Scientist: The target is the bacterial transcription antiterminator LicT: MWEIKRFYREEFHVGLQALAFIQKETGVELDEDEAGFIALHLVNARVDKQQIDQTVVMTNIVQDILGIVKYHYGVVLDESSLNYTRFVTHLQYVAQRIINGELVESQDDFLYEHVKRKYNRAFKCMEKINHYLEAQHQVMLSRDECVYLTIHIFRVMERDTKEPDQF

The starting binder is a nanobody, numbered sequentially along its chain: EVQLQASGGGLVQPGGSLRLSCAASGIFVEDVIMSWYRQAPGKQREVVATIEPDGSTAYQDSVEGRFTISRDMAKNTVYLQMNSLKPEDTAVYFCNAWDLGPLGRHYWGQGTQVTVSS

Where do they meet?

Colleague: On a mostly helical surface. The binder's CDR2 faces target Phe110, His114 and Lys118, while CDR3 lies against target Tyr93, Tyr148 and Ile151. Structures and outcomes alike are computed predictions, not measurements. Each mutant is compared with the template, the best design so far.

Scientist: Would changing the binder's glutamate 52 to serine and tryptophan 98 to histidine leave binding unaffected?

Colleague: No, predicted binding drops sharply, and no reliable pose emerges. In the template, Glu52 forms a salt bridge with target Lys118 and hydrogen-bonds to His114 and Tyr119. Trp98 rests on target Leu111, Asp144 and Val147. Serine lacks the charge and reach, and histidine is smaller and more polar, so either could be responsible.

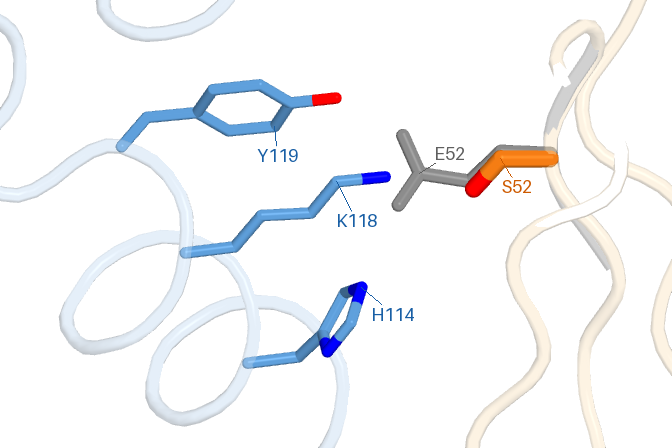
Glutamate 52 to serine, overlaid on the template's pose near target His114, Lys118 and Tyr119, with the old side chain gray, the new orange and the target blue. Each close-up shows one of several predicted models, with close polar atoms joined by dashes; the text counts only contacts that most of the models share.

Scientist: Do leucine 100 to phenylalanine and leucine 103 to valine improve on the template?

Colleague: No, predicted binding declines. Phe100 keeps leucine's hold on target Tyr148, Ile151 and His152 and adds Val147. The shorter Val103 gains a backbone hydrogen bond to target Arg97 but leaves Tyr93, which may outweigh those gains.

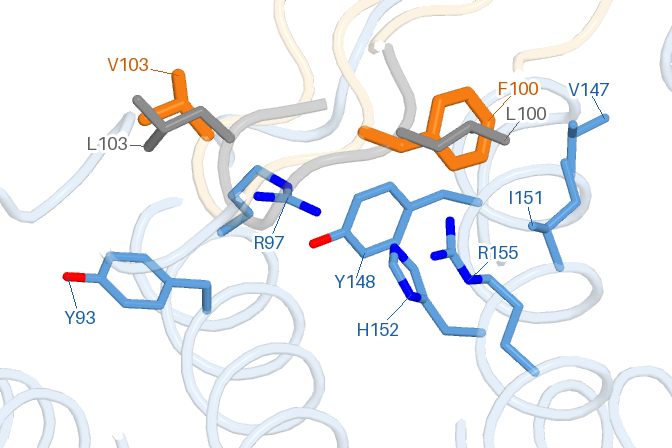
Leucine 100 to phenylalanine and leucine 103 to valine, with target Tyr93, Arg97, Tyr148 and Ile151.

Scientist: Are alanine 58 to threonine and proline 102 to glycine expected to increase affinity?

Colleague: No, a large decrease is expected, with the pose uncertain. Ala58 sits against target Phe110 and His114, where threonine might crowd. Pro102 nestles against target His90 and Tyr93, and glycine would remove that ring and loosen CDR3.

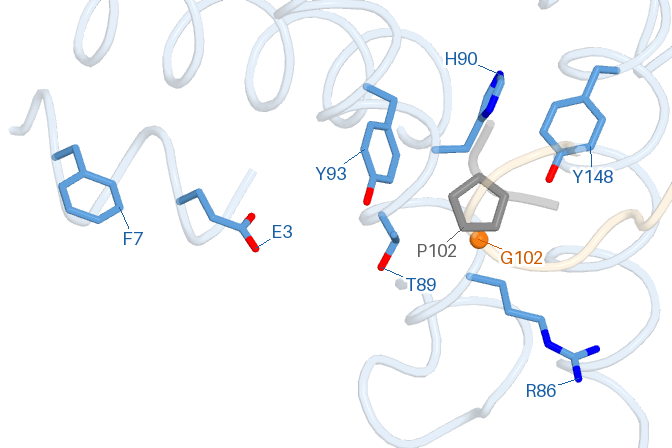
Proline 102 to glycine, near target His90, Tyr93 and Tyr148.

Scientist: True or false: a mutant with aspartate 31 to leucine and tryptophan 98 to histidine binds about as well as the template?

Colleague: False; it is predicted to bind far worse and has no dependable pose. Leucine cannot make Asp31's side-chain hydrogen bond to target Gln166. His98 now appears in both this collapse and the first, hinting that it suits target Leu111 poorly, though it is never tested alone.

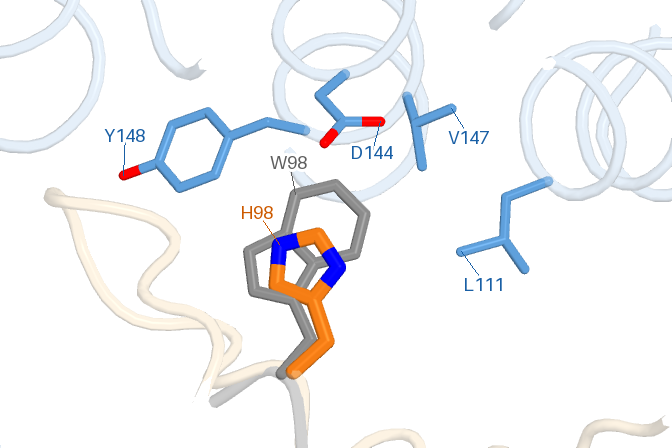
Tryptophan 98 to histidine, overlaid on the template's pose near target Leu111, Asp144 and Val147.

Scientist: Is proline 53 to methionine an upgrade?

Colleague: Yes, a predicted upgrade, and it becomes the template. Pro53 in CDR2 has no stable target contact, while the longer methionine just grazes target Arg155. So light a touch hardly explains the gain.

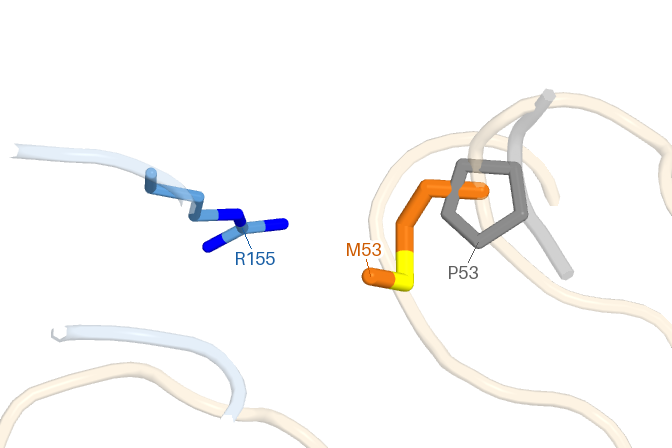
Proline 53 to methionine, beside target Arg155.

Scientist: Would a mutant with leucine 100 to phenylalanine and glycine 104 to proline be preferred?

Colleague: No, the template is predicted to bind better. Phe100 reproduces leucine's contacts, and Pro104 presses on target Arg97 and Tyr148, which glycine only skims. However, binder Thr50 loses target Phe110 and framework contacts rearrange. The larger ring or stiffer loop may seat the binder less well.

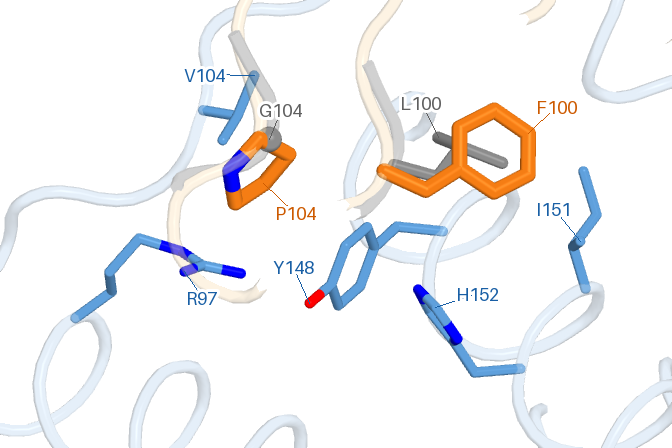
Leucine 100 to phenylalanine and glycine 104 to proline, with the template overlaid on the new pose near target Arg97, Tyr148 and Ile151.

Scientist: Would glutamate 52 to threonine and tyrosine 59 to leucine leave binding unchanged?

Colleague: No, predicted binding falls steeply and the pose shifts. Thr52 lies against target Ile151, giving up glutamate's bonds to His114, Lys118 and Tyr119. Binder position 59 only brushes target Phe110 either way, so the lost polar network is the likelier cause.

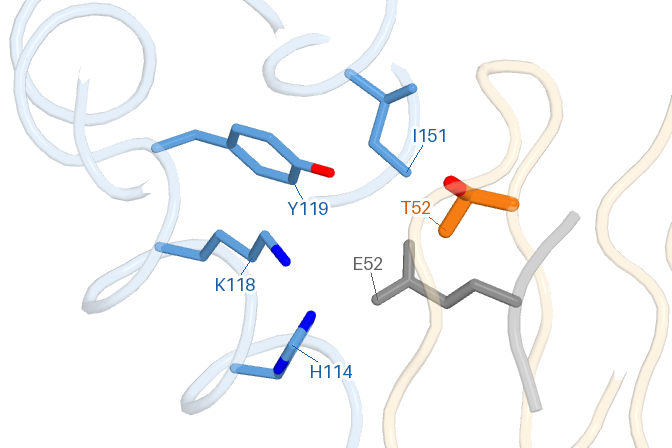
Glutamate 52 to threonine, with target His114, Lys118, Tyr119 and Ile151.

Scientist: Does binding improve with glutamate 52 to serine and leucine 100 to isoleucine?

Colleague: No, it declines greatly in the prediction, which finds no trustworthy pose. Serine again cannot supply the salt bridge to target Lys118, but isoleucine also reshapes the side chain facing target Tyr148 and Ile151.

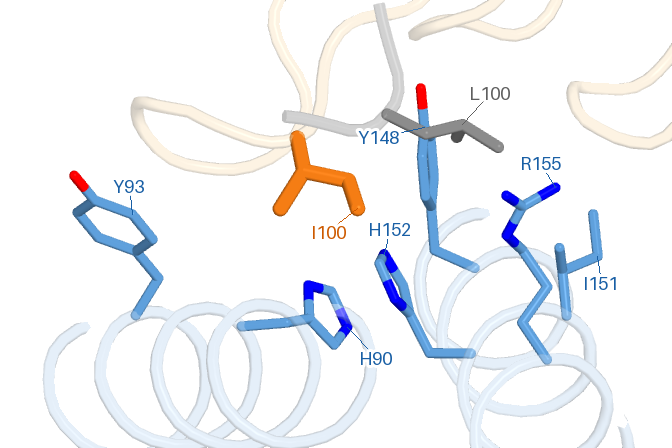
Leucine 100 to isoleucine, near target Tyr148, Ile151 and His152.

Scientist: Is leucine 100 to isoleucine alone expected to raise affinity?

Colleague: No, a large decrease is expected. Ile100 retains the packing on target Tyr148 and Ile151 and the backbone hydrogen bond to His152, while binder Thr50 loses target Phe110. That explains little of so big a fall; perhaps branching next to the backbone strains CDR3.

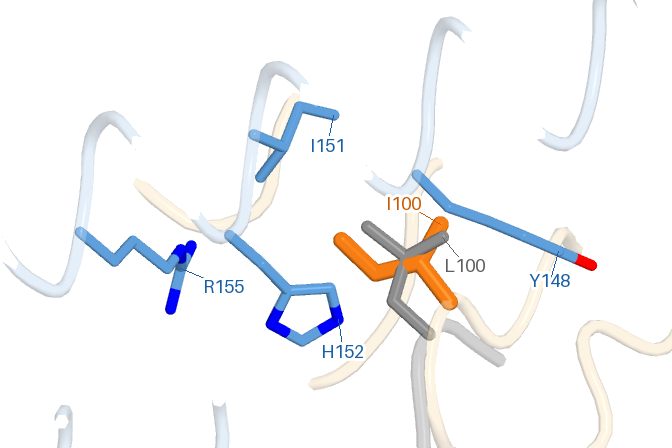
Leucine 100 to isoleucine, with target Tyr148, Ile151, His152 and Arg155.

Scientist: True or false: tyrosine 59 to phenylalanine with glycine 104 to methionine roughly matches the template?

Colleague: False; this mutant is predicted to bind better and becomes the template. Phe59 still only brushes target Phe110. Binder Met104 spreads across target Arg97, Val104, Asp144, Glu145 and Tyr148, although binder Gly101 loses its hydrogen bond to Tyr148. A flexible side chain filling empty space plausibly helps, but the edits aren't separated.

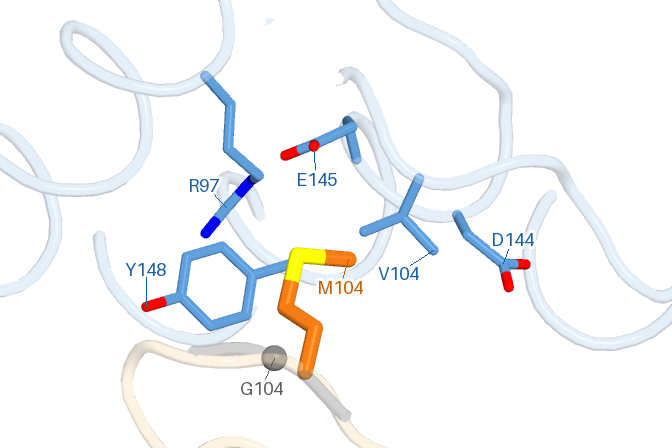
Glycine 104 to methionine, among target Arg97, Val104, Asp144, Glu145 and Tyr148.

Scientist: Are threonine 50 to methionine and tryptophan 98 to phenylalanine an upgrade?

Colleague: Yes, a predicted upgrade, and both are carried forward. Met50 keeps threonine's contacts with target Phe110 and Leu111 and reaches His114. Phe98 gives up target Val147 but stays on Leu111 and Asp144, and binder Gly101 regains its bond to target Tyr148. The two nonpolar side chains may fit around Leu111 better together.

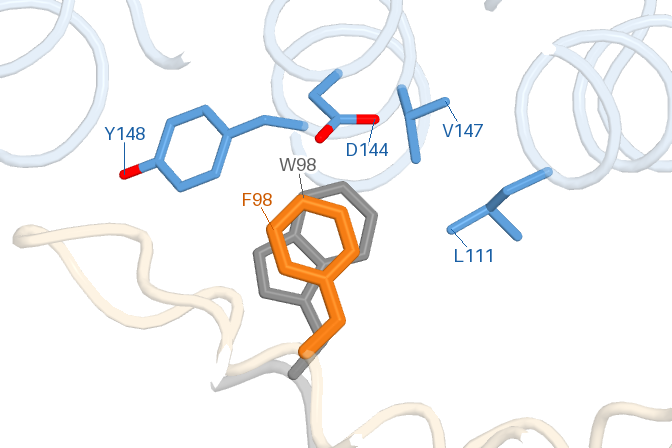
Tryptophan 98 to phenylalanine, beside target Leu111, Asp144 and Val147.

Scientist: Would phenylalanine 28 to serine be preferred?

Colleague: No, neither is predicted to bind better, so the template stays. This CDR1 position has no lasting target contact with either side chain. Binder Gly101's hydrogen bond disappears again, with little apparent cost.

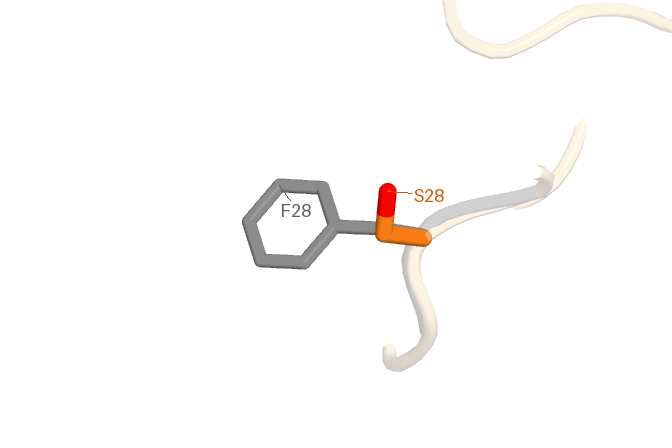
Phenylalanine 28 to serine, with the template overlaid on the new pose and no target residue close enough to draw.

Scientist: Would aspartate 54 to glutamate and phenylalanine 98 to methionine leave binding unaffected?

Colleague: No, predicted binding drops. Glu54 preserves the salt bridge to target Lys118, but Met98 only skims target Leu111, Asp144 and Val147. Losing the flat ring's firm packing is the likelier cost.

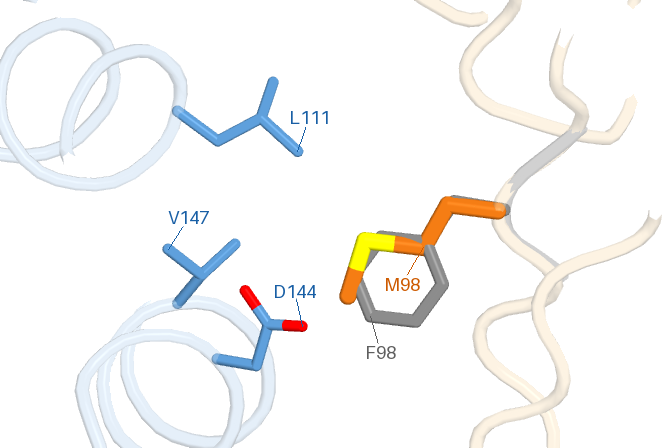
Phenylalanine 98 to methionine, with the template overlaid on the new pose near target Leu111, Asp144 and Val147.

Scientist: Does isoleucine 33 to glycine improve binding?

Colleague: No, predicted binding declines sharply and the pose becomes uncertain. Ile33 in CDR1 only lightly touches target Leu111 and Ile151, too little to account for that. It may brace the binder's neighboring loops, which glycine couldn't do.

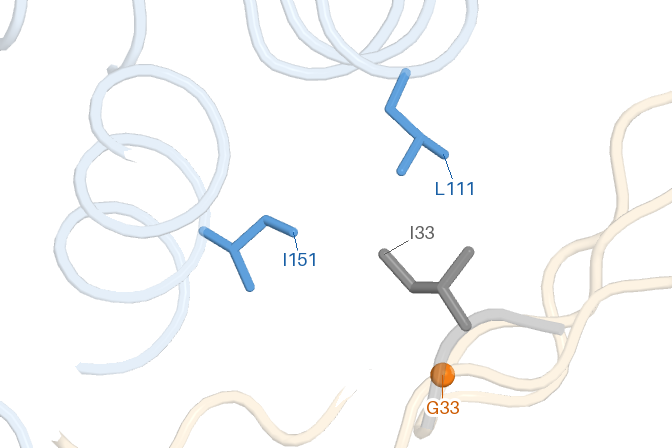
Isoleucine 33 to glycine, near target Leu111 and Ile151.

Scientist: Should methionine 53 to tryptophan and leucine 100 to tryptophan increase affinity?

Colleague: No, a large decrease is expected. Trp53 settles on target Ile151, and Trp100 reaches target Trp2, Glu3 and Arg155 but leaves Tyr148. Binder Phe98, Gly101 and Leu103 lose target Asp144, Tyr148 and Tyr93, respectively. The added bulk seems to unseat CDR3.

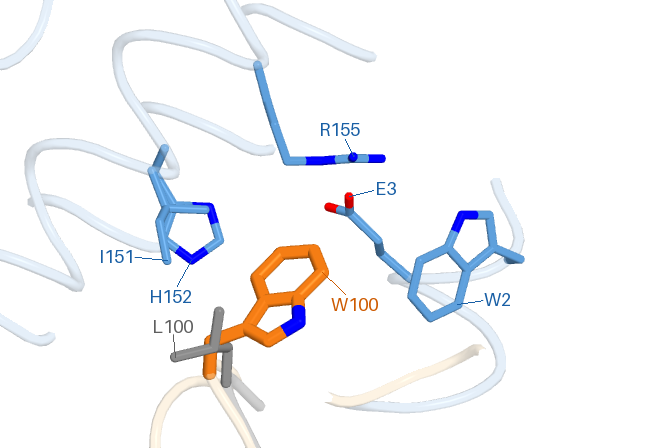
Leucine 100 to tryptophan, with the template overlaid on the new pose near target Trp2, Glu3, Ile151 and Arg155.

Scientist: True or false: leucine 100 to isoleucine with methionine 104 to tryptophan binds about as well as the template?

Colleague: False; it is predicted to bind far worse. Trp104 covers methionine's partners plus target Arg97, but binder Ile100 and Gly101 both lose target Tyr148. Isoleucine was already costly alone, so tryptophan's own effect is unclear.

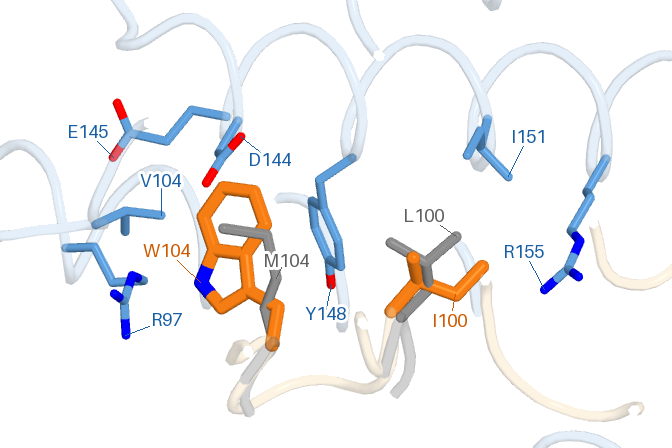
Methionine 104 to tryptophan and leucine 100 to isoleucine, with the template overlaid on the new pose near target Arg97, Tyr148 and Ile151.

Scientist: Which design is best overall?

Colleague: The one carrying Met50, Met53, Phe59, Phe98 and Met104, which has a confident pose and is predicted to bind far better than the start: EVQLQASGGGLVQPGGSLRLSCAASGIFVEDVIMSWYRQAPGKQREVVAMIEMDGSTAFQDSVEGRFTISRDMAKNTVYLQMNSLKPEDTAVYFCNAFDLGPLMRHYWGQGTQVTVSS

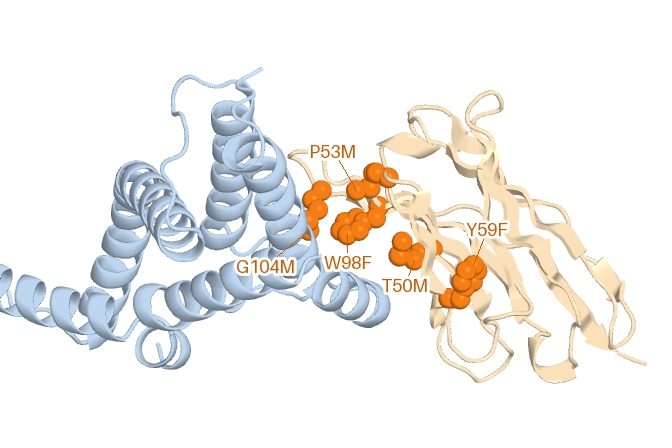
The final complex, with the target pale blue, the binder pale orange and the changed side chains as orange spheres.

Scientist: What does this target want from a binder?

Colleague: The predictions favor acidic residues at binder positions 52 and 54 facing target Lys118, with Glu52 also bonding to His114 and Tyr119. Around target Phe110 and Leu111, they favor methionine at 50 paired with phenylalanine at 98. In CDR3, they favor Leu100 on target Tyr148 and Ile151, Pro102 and Leu103 on target Tyr93, and a flexible methionine at 104. Met53 and Ile33 are worth keeping despite their light contacts.

They disfavor isoleucine at 100 and glycine at 33. On the weaker evidence of paired edits, they also disfavor short neutral residues at 52, histidine or methionine at 98, aromatics at 100 and glycine at 102. Extra contacts seem not to pay when they displace the existing ones.